The target is cytochrome c.

Target sequence: MKQVIAFIILCMFSTSIYAQNFDADFNPEMVIKYRVDFMTAVKGHNNGIKAVVNGAVPFPDHLSMHVDALEKLFERIPELFPEGSDFGETHAKDAIWDNPEKFSDTVTKAQQALSDFKKVVAAGDMAQTRSAFKEFGKNSCGSCHRAFKRKHDH

Starting binder sequence: DIFELLKGLSPENAAALLDIMAGFPSDDPDEEEKENNREIFLAAVRRLMGEAAHRKFAGFSPDKLAELQRLLDNDPEFRAGVEELARR

Predicted complex (target, then binder):
Amino acid sequence: MKQVIAFIILCMFSTSIYAQNFDADFNPEMVIKYRVDFMTAVKGHNNGIKAVVNGAVPFPDHLSMHVDALEKLFERIPELFPEGSDFGETHAKDAIWDNPEKFSDTVTKAQQALSDFKKVVAAGDMAQTRSAFKEFGKNSCGSCHRAFKRKHDH
Amino acid sequence: DIFELLKGLSPENAAALLDIMAGFPSDDPDEEEKENNREIFLAAVRRLMGEAAHRKFAGFSPDKLAELQRLLDNDPEFRAGVEELARR
Repeated sequence: MKQVIAFIILCMFSTSIYAQNFDADFNPEMVIKYRVDFMTAVKGHNNGIKAVVNGAVPFPDHLSMHVDALEKLFERIPELFPEGSDFGETHAKDAIWDNPEKFSDTVTKAQQALSDFKKVVAAGDMAQTRSAFKEFGKNSCGSCHRAFKRKHDH
Repeated sequence: DIFELLKGLSPENAAALLDIMAGFPSDDPDEEEKENNREIFLAAVRRLMGEAAHRKFAGFSPDKLAELQRLLDNDPEFRAGVEELARR
């Protein structure tokens, strides 16, 4: 009788634990949503830099803050594309998962372009920073989006 | 004609236009990026070139701004013409 009661109690606790863990497990739809929101944050910093370097707003001392934020965000981009998150309403091309070495190389080049841009920002010459931002856009956002972001050409 | 509109700029404003446009990427922007570029461009024109210049460009669609950007980056005759306007 005592061992049967202990077994029943253990099964009851195990059932409750499993139910909680199912809700805490990987959810690919939420990963896709999080990835979209994450990339929206990246875009916000890039647009902030664009507005400052082109003279649309009077906050030149915000440049280093945006660059530092982009560095932290770029470090995490490879983590955002786990297996199983390649379906549904995603803007990401299948090539990310089909050619992970090319994706990794493209992210590394974007990180290097950001590092190069950071050095120009630190030098403090706005005209040089403006020209460097154009090159940064080509070698980071532009090249990653050309290779791995779906376009709607219709 | 975009160049005809630019002929109406002072030399100072033609130079400022070149400086403003130097910071915009020339990659093939999607529709959302074209609209954001237009908003930033018009704000920069207003701050750096004044209200009269802002009115000249306020009618630019996002596509027309993208065309101006492409011409400055990829058409040497067009670019040289705008640089000559800045040197007047």

All structures and binding changes here are computed predictions, not measurements.

Carrying p.Asp19Glu/p.Phe24Thr/p.Arg47Glu, the binder is predicted to interact far more weakly than the starting design, which remains the reference (the best design so far). In the reference, Asp19 makes a backbone hydrogen bond with target Arg130, loop residue Phe24 rests against target Lys50 and Asn54, and Arg47 in helix 3 engages target Gly55, Val57 and Pro58. The variant cannot be placed reliably, and no single mutation can be blamed.

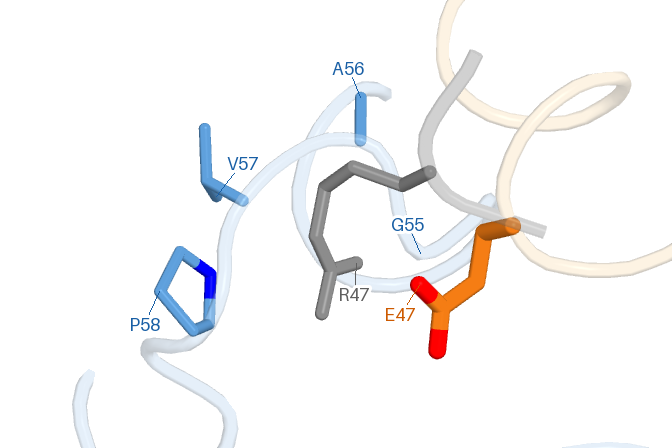
p.Arg47Glu beside target Gly55 to Pro58, with the old side chain gray, the new one orange and target residues blue. Dashes in these pictures mark polar contacts in a single prediction; the text follows the consensus of the predictions, so the two can differ.

Our model suggests that p.Gly23Asp/p.Asp28Tyr/p.Glu33Lys greatly hinders recognition of the target. No dependable complex emerges. Binder Glu33 normally pairs with target Lys50, and loop residue Asp28 lies near target Lys151, so reversing one charge and removing the other plausibly suits this basic surface poorly.

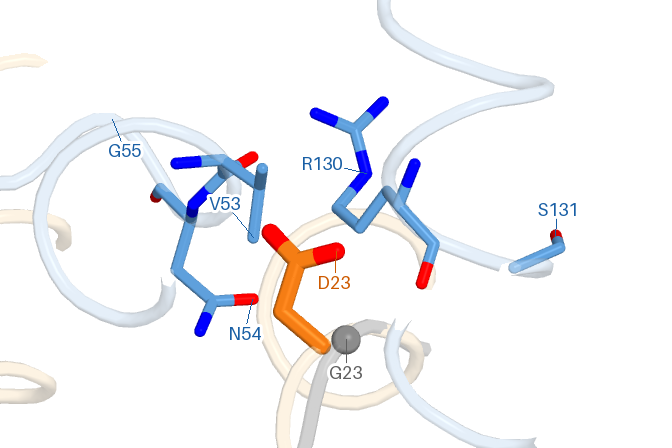
p.Gly23Asp overlaid on the reference pose, near target Asn54 and Arg130.

In our computational screen, p.Asp73Glu is predicted to weaken binding. Asp73, in binder helix 5, forms a salt bridge with target Lys134. Glutamate keeps the charge, so its extra length may be the problem, though the variant's placement is too uncertain to tell.

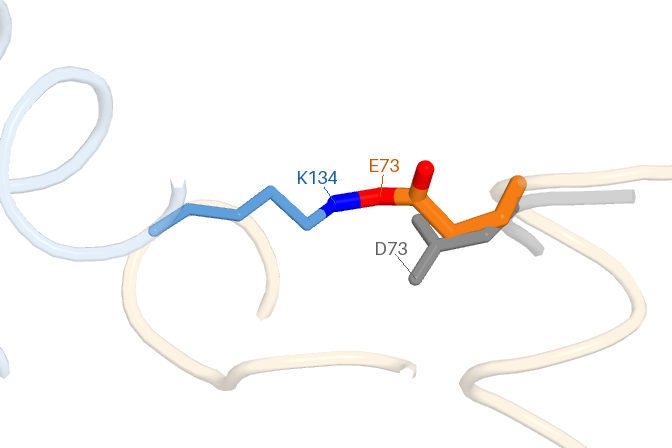
p.Asp73Glu beside target Lys134.

After p.Asp19Pro/p.Glu33Arg/p.Asp73Gln, the binder is expected to show a large loss in affinity. Its position on the target is unresolved. The acids that pair with target Lys50 and Lys134 are gone, and proline may also distort binder helix 2.

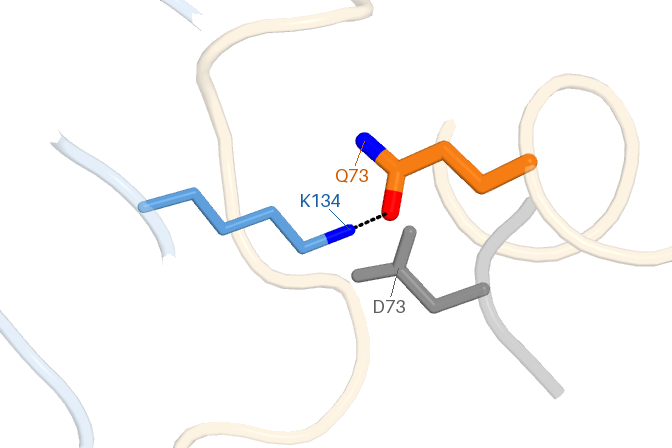
p.Asp73Gln beside target Lys134.

With p.Pro25Asn/p.Leu48Arg/p.Arg55Glu, the modelled binder binds the target more readily. Its Asn25 settles against target Lys134, which proline only grazes, and Asp19 gains a salt bridge to target Arg130. Binder Arg48 brings a like charge near that same arginine, while Glu55 makes no lasting contact. The credit cannot be divided, and all three mutations enter the reference.

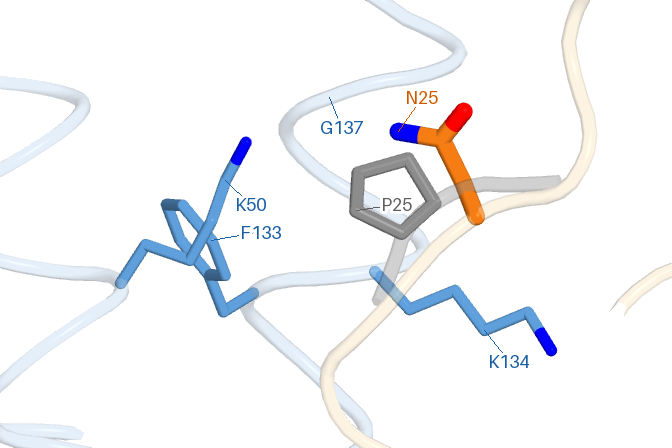
p.Pro25Asn near target Lys50, Phe133, Lys134 and Gly137.

Carrying p.Gly23Tyr, the binder forms a far weaker predicted interaction than the reference. Despite its bulk, tyrosine only skims target Asn54, Arg130 and Phe133, as glycine does, along with Lys50. The binder loop may need glycine's small size or backbone freedom.

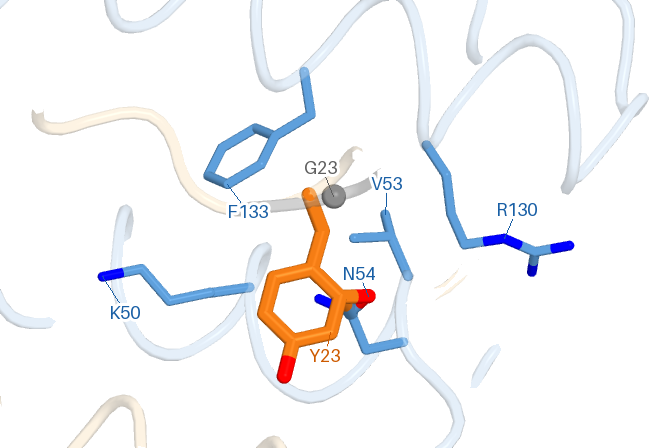
p.Gly23Tyr among target Lys50, Asn54, Arg130 and Phe133.

Our model suggests that p.Ile20Thr enhances recognition of the target. Isoleucine at this helix 2 position brushes target Asn54, and the smaller, polar threonine also brushes Arg130. It may suit these polar neighbors better, although such light contacts explain little. Thr20 is carried forward.

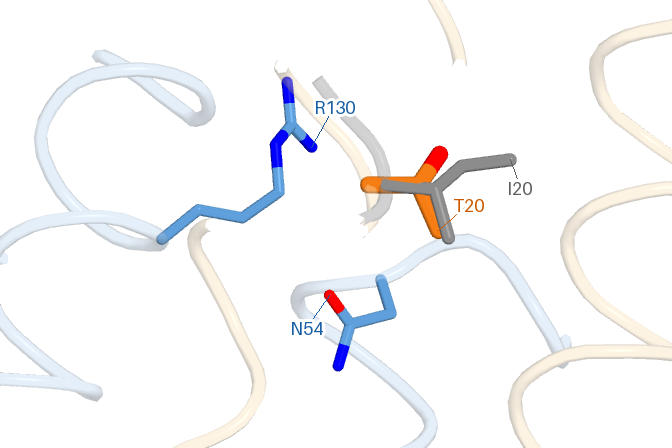
p.Ile20Thr near target Asn54 and Arg130.

In our screen, p.Phe24Tyr/p.Asn25Asp/p.Glu31Gln is predicted to weaken binding. Binder Asp25 gains a salt bridge to target Lys50, but Tyr24 gives up phenylalanine's packing, and binder Asp27 and Asp28 lose their bridges to target Arg146 and Lys151. Binder position 31 has no stable contact either way. The new charge pair apparently fails to offset the loop's losses.

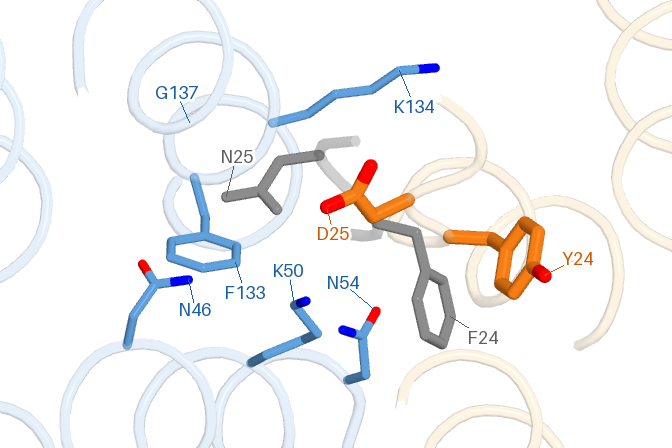
p.Phe24Tyr/p.Asn25Asp near target Lys50, Asn54 and Lys134.

After p.Leu6Val/p.Asn13Gln/p.Asp73Trp, the binder is expected to gain affinity over the reference. Trp73 trades the salt bridge with target Lys134 for packing, as an aromatic ring can do along lysine's hydrocarbon stem. Binder Met21 and Ala22 gain backbone hydrogen bonds to target Asn54, which loses its packing with binder Phe24. Val6 and Gln13 make no persistent target contact but could act indirectly. All three mutations join the reference.

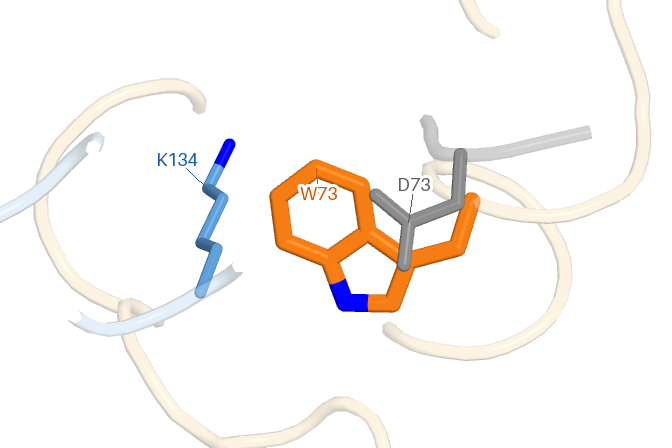
p.Asp73Trp beside target Lys134.

With p.Phe24Thr/p.Glu32Asp/p.Asn37Gln, the modelled binder binds far less readily. Its Thr24 loses the ring's packing against target Lys50, and Gln37 leans on that lysine instead of hydrogen bonding to it. The shorter Asp32 no longer bridges to target Lys43. Side-chain reach seems to matter, though the three effects are not separated.

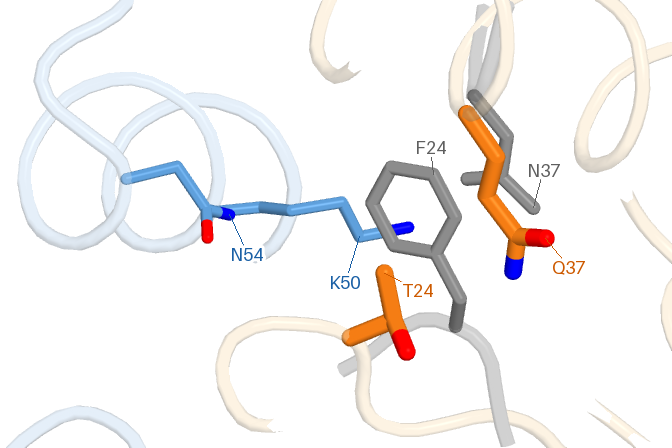
p.Phe24Thr/p.Asn37Gln near target Lys50 and Asn54.

Carrying p.Ala66Leu, the binder forms a much weaker computed interaction than the reference. Neither residue at this helix 5 position keeps contact with the target, yet binder Met21 and Ala22 lose their hydrogen bonds to target Asn54 as other loop contacts form. The larger side chain may alter the binder's own packing and shift the loop.

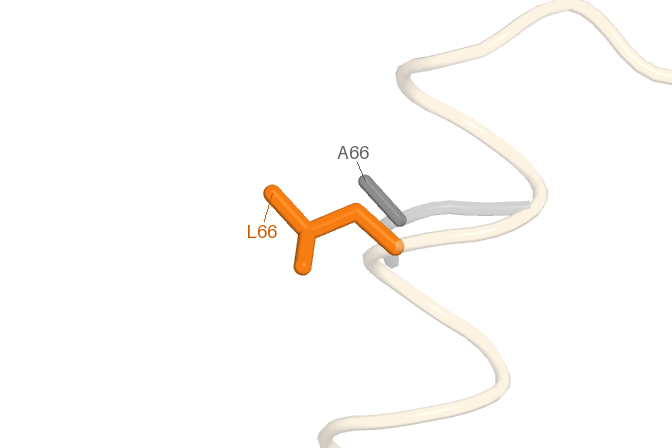
p.Ala66Leu, with no target residue close enough to draw.

Our model suggests that p.Asn36Asp/p.Asn37Asp/p.Trp73Glu hinders recognition. The new acids form salt bridges with target Lys43, Lys50 and Lys134, respectively. However, binder Asp19 loses its packing and backbone hydrogen bond with target Arg130, and binder Met21 its bond to target Asn54. Added charge pairs do not guarantee a gain, even on a basic surface.

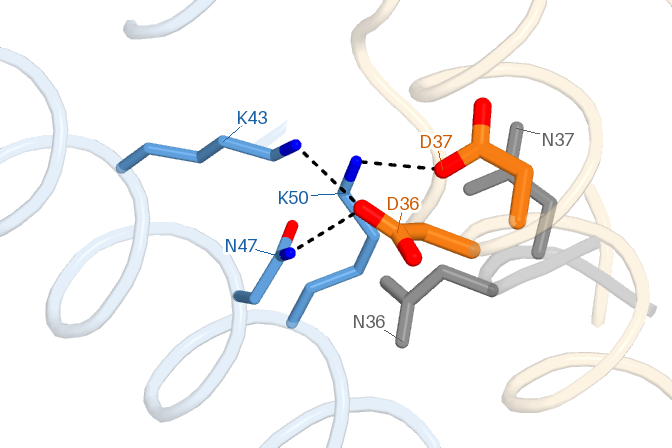
p.Asn36Asp/p.Asn37Asp facing target Lys43, Asn47 and Lys50.

In our screen, p.Asp27Glu/p.Glu31Ile/p.Ile40Leu is predicted to weaken binding sharply. Binder Glu27 fails to keep aspartate's salt bridge to target Arg146, and the bonds from binder Met21 and Ala22 to target Asn54 disappear. Leu40 retains packing with target Lys50 and Ala51 and adds Ala56, while Ile31 stays out of the interface, so the loop is the likelier source of the loss.

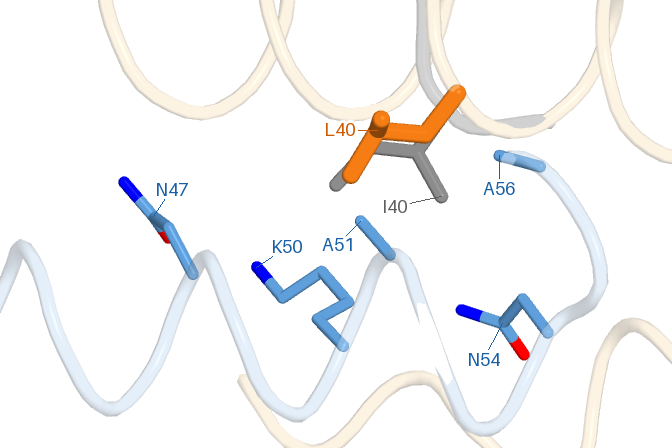
p.Ile40Leu near target Lys50, Ala51 and Ala56.

After p.Phe24Asp, the binder is expected to show a large drop in affinity. Phenylalanine lies against target Lys50, whereas aspartate hardly reaches it despite the complementary charge. Binder Asp19 and Ala22 also lose backbone bonds to target Arg130 and Asn54. This position appears to need nonpolar bulk more than charge.

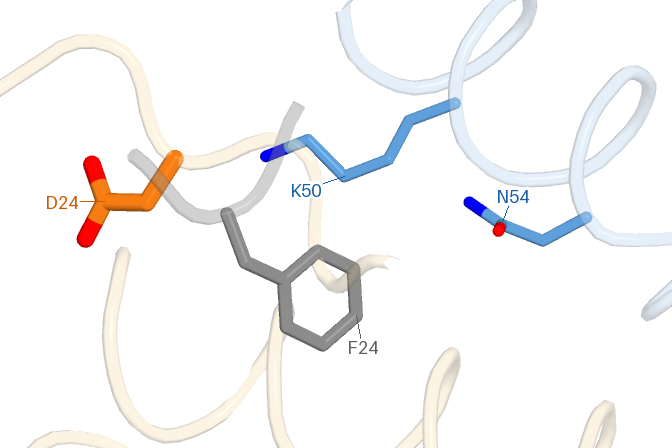
p.Phe24Asp near target Lys50 and Asn54.

With p.Asn25His, the modelled binder engages the target much less readily. Histidine lies against target Lys134, Gly137 and Lys138 but lacks asparagine's hydrogen bond to the Lys134 backbone. Binder Met21 and Ala22 also lose their bonds to target Asn54. Broader contact seems a poor substitute for these specific interactions.

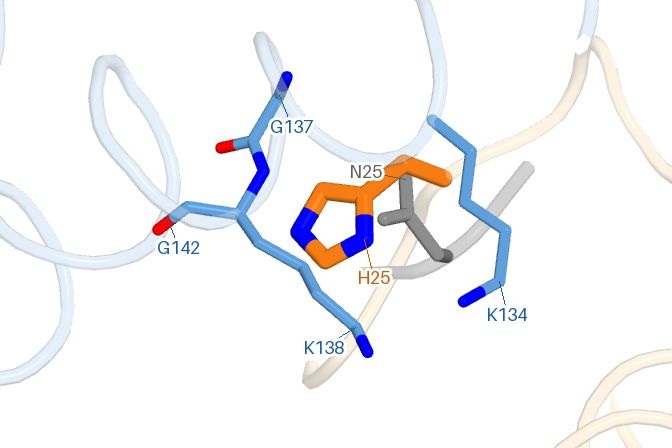
p.Asn25His near target Lys134, Gly137 and Lys138.

Carrying p.Gly23Glu/p.Ile40Thr/p.Arg48Asp, the binder is predicted to interact far more weakly than the reference. No trustworthy arrangement of the complex results. Removing the positive charge near target Arg130 might seem helpful, but the variant also replaces the loop glycine and makes binder position 40 smaller and polar where it meets target Lys50 and Ala51. Their separate costs are unknown.

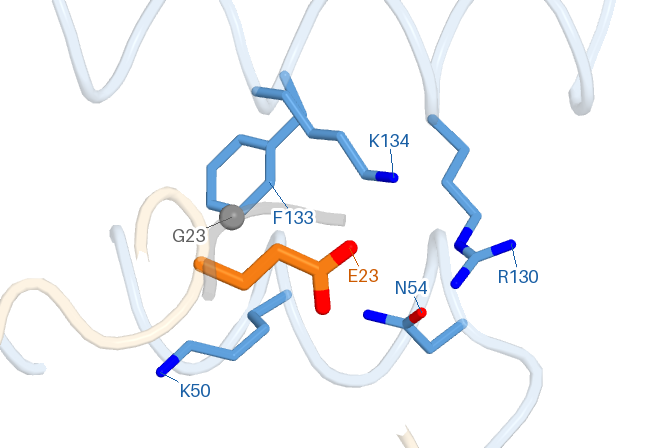
p.Gly23Glu near target Lys50, Asn54, Arg130, Phe133 and Lys134.

The best design combines p.Leu6Val/p.Asn13Gln/p.Ile20Thr/p.Pro25Asn/p.Leu48Arg/p.Arg55Glu/p.Asp73Trp. It is predicted to bind far better than the starting design, through a confidently modelled interface.

Final binder sequence: DIFELVKGLSPEQAAALLDTMAGFNSDDPDEEEKENNREIFLAAVRRRMGEAAHEKFAGFSPDKLAELQRLLWNDPEFRAGVEELARR

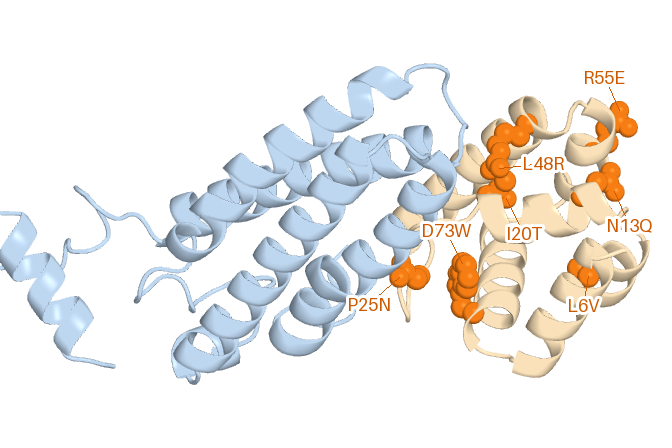
The final complex, with the target pale blue, the binder pale orange and side chains that differ from the start as orange spheres.

Against this target, the predictions favor well-placed acids around a patch of close packing. Binder Asp19, Asp27, Asp28, Glu32 and Glu33 pair with target Arg130, Arg146, Lys151, Lys43 and Lys50, respectively. In binder helix 3, nonpolar Ile40, Ala43 and Ala44 cover target Lys50, Ala51 and Ala56. That helix's Asn36 and Asn37 hydrogen bond to target Asn47 and Lys50, and its Arg47 to the target backbone at Gly55 and Val57.

In and beside the binder loop, single mutations support a small polar Thr20, a flexible Gly23, a nonpolar ring at Phe24 and a hydrogen-bonding Asn25. The favored loop shape also presents the Met21 and Ala22 backbone to target Asn54. Binder Trp73 against target Lys134 is favored only as part of a combination. The predictions argue against bulk at binder positions 23 and 66 and, less directly, against a positive charge at 33, changing the length of paired acids, or adding salt bridges at the expense of the loop's existing contacts.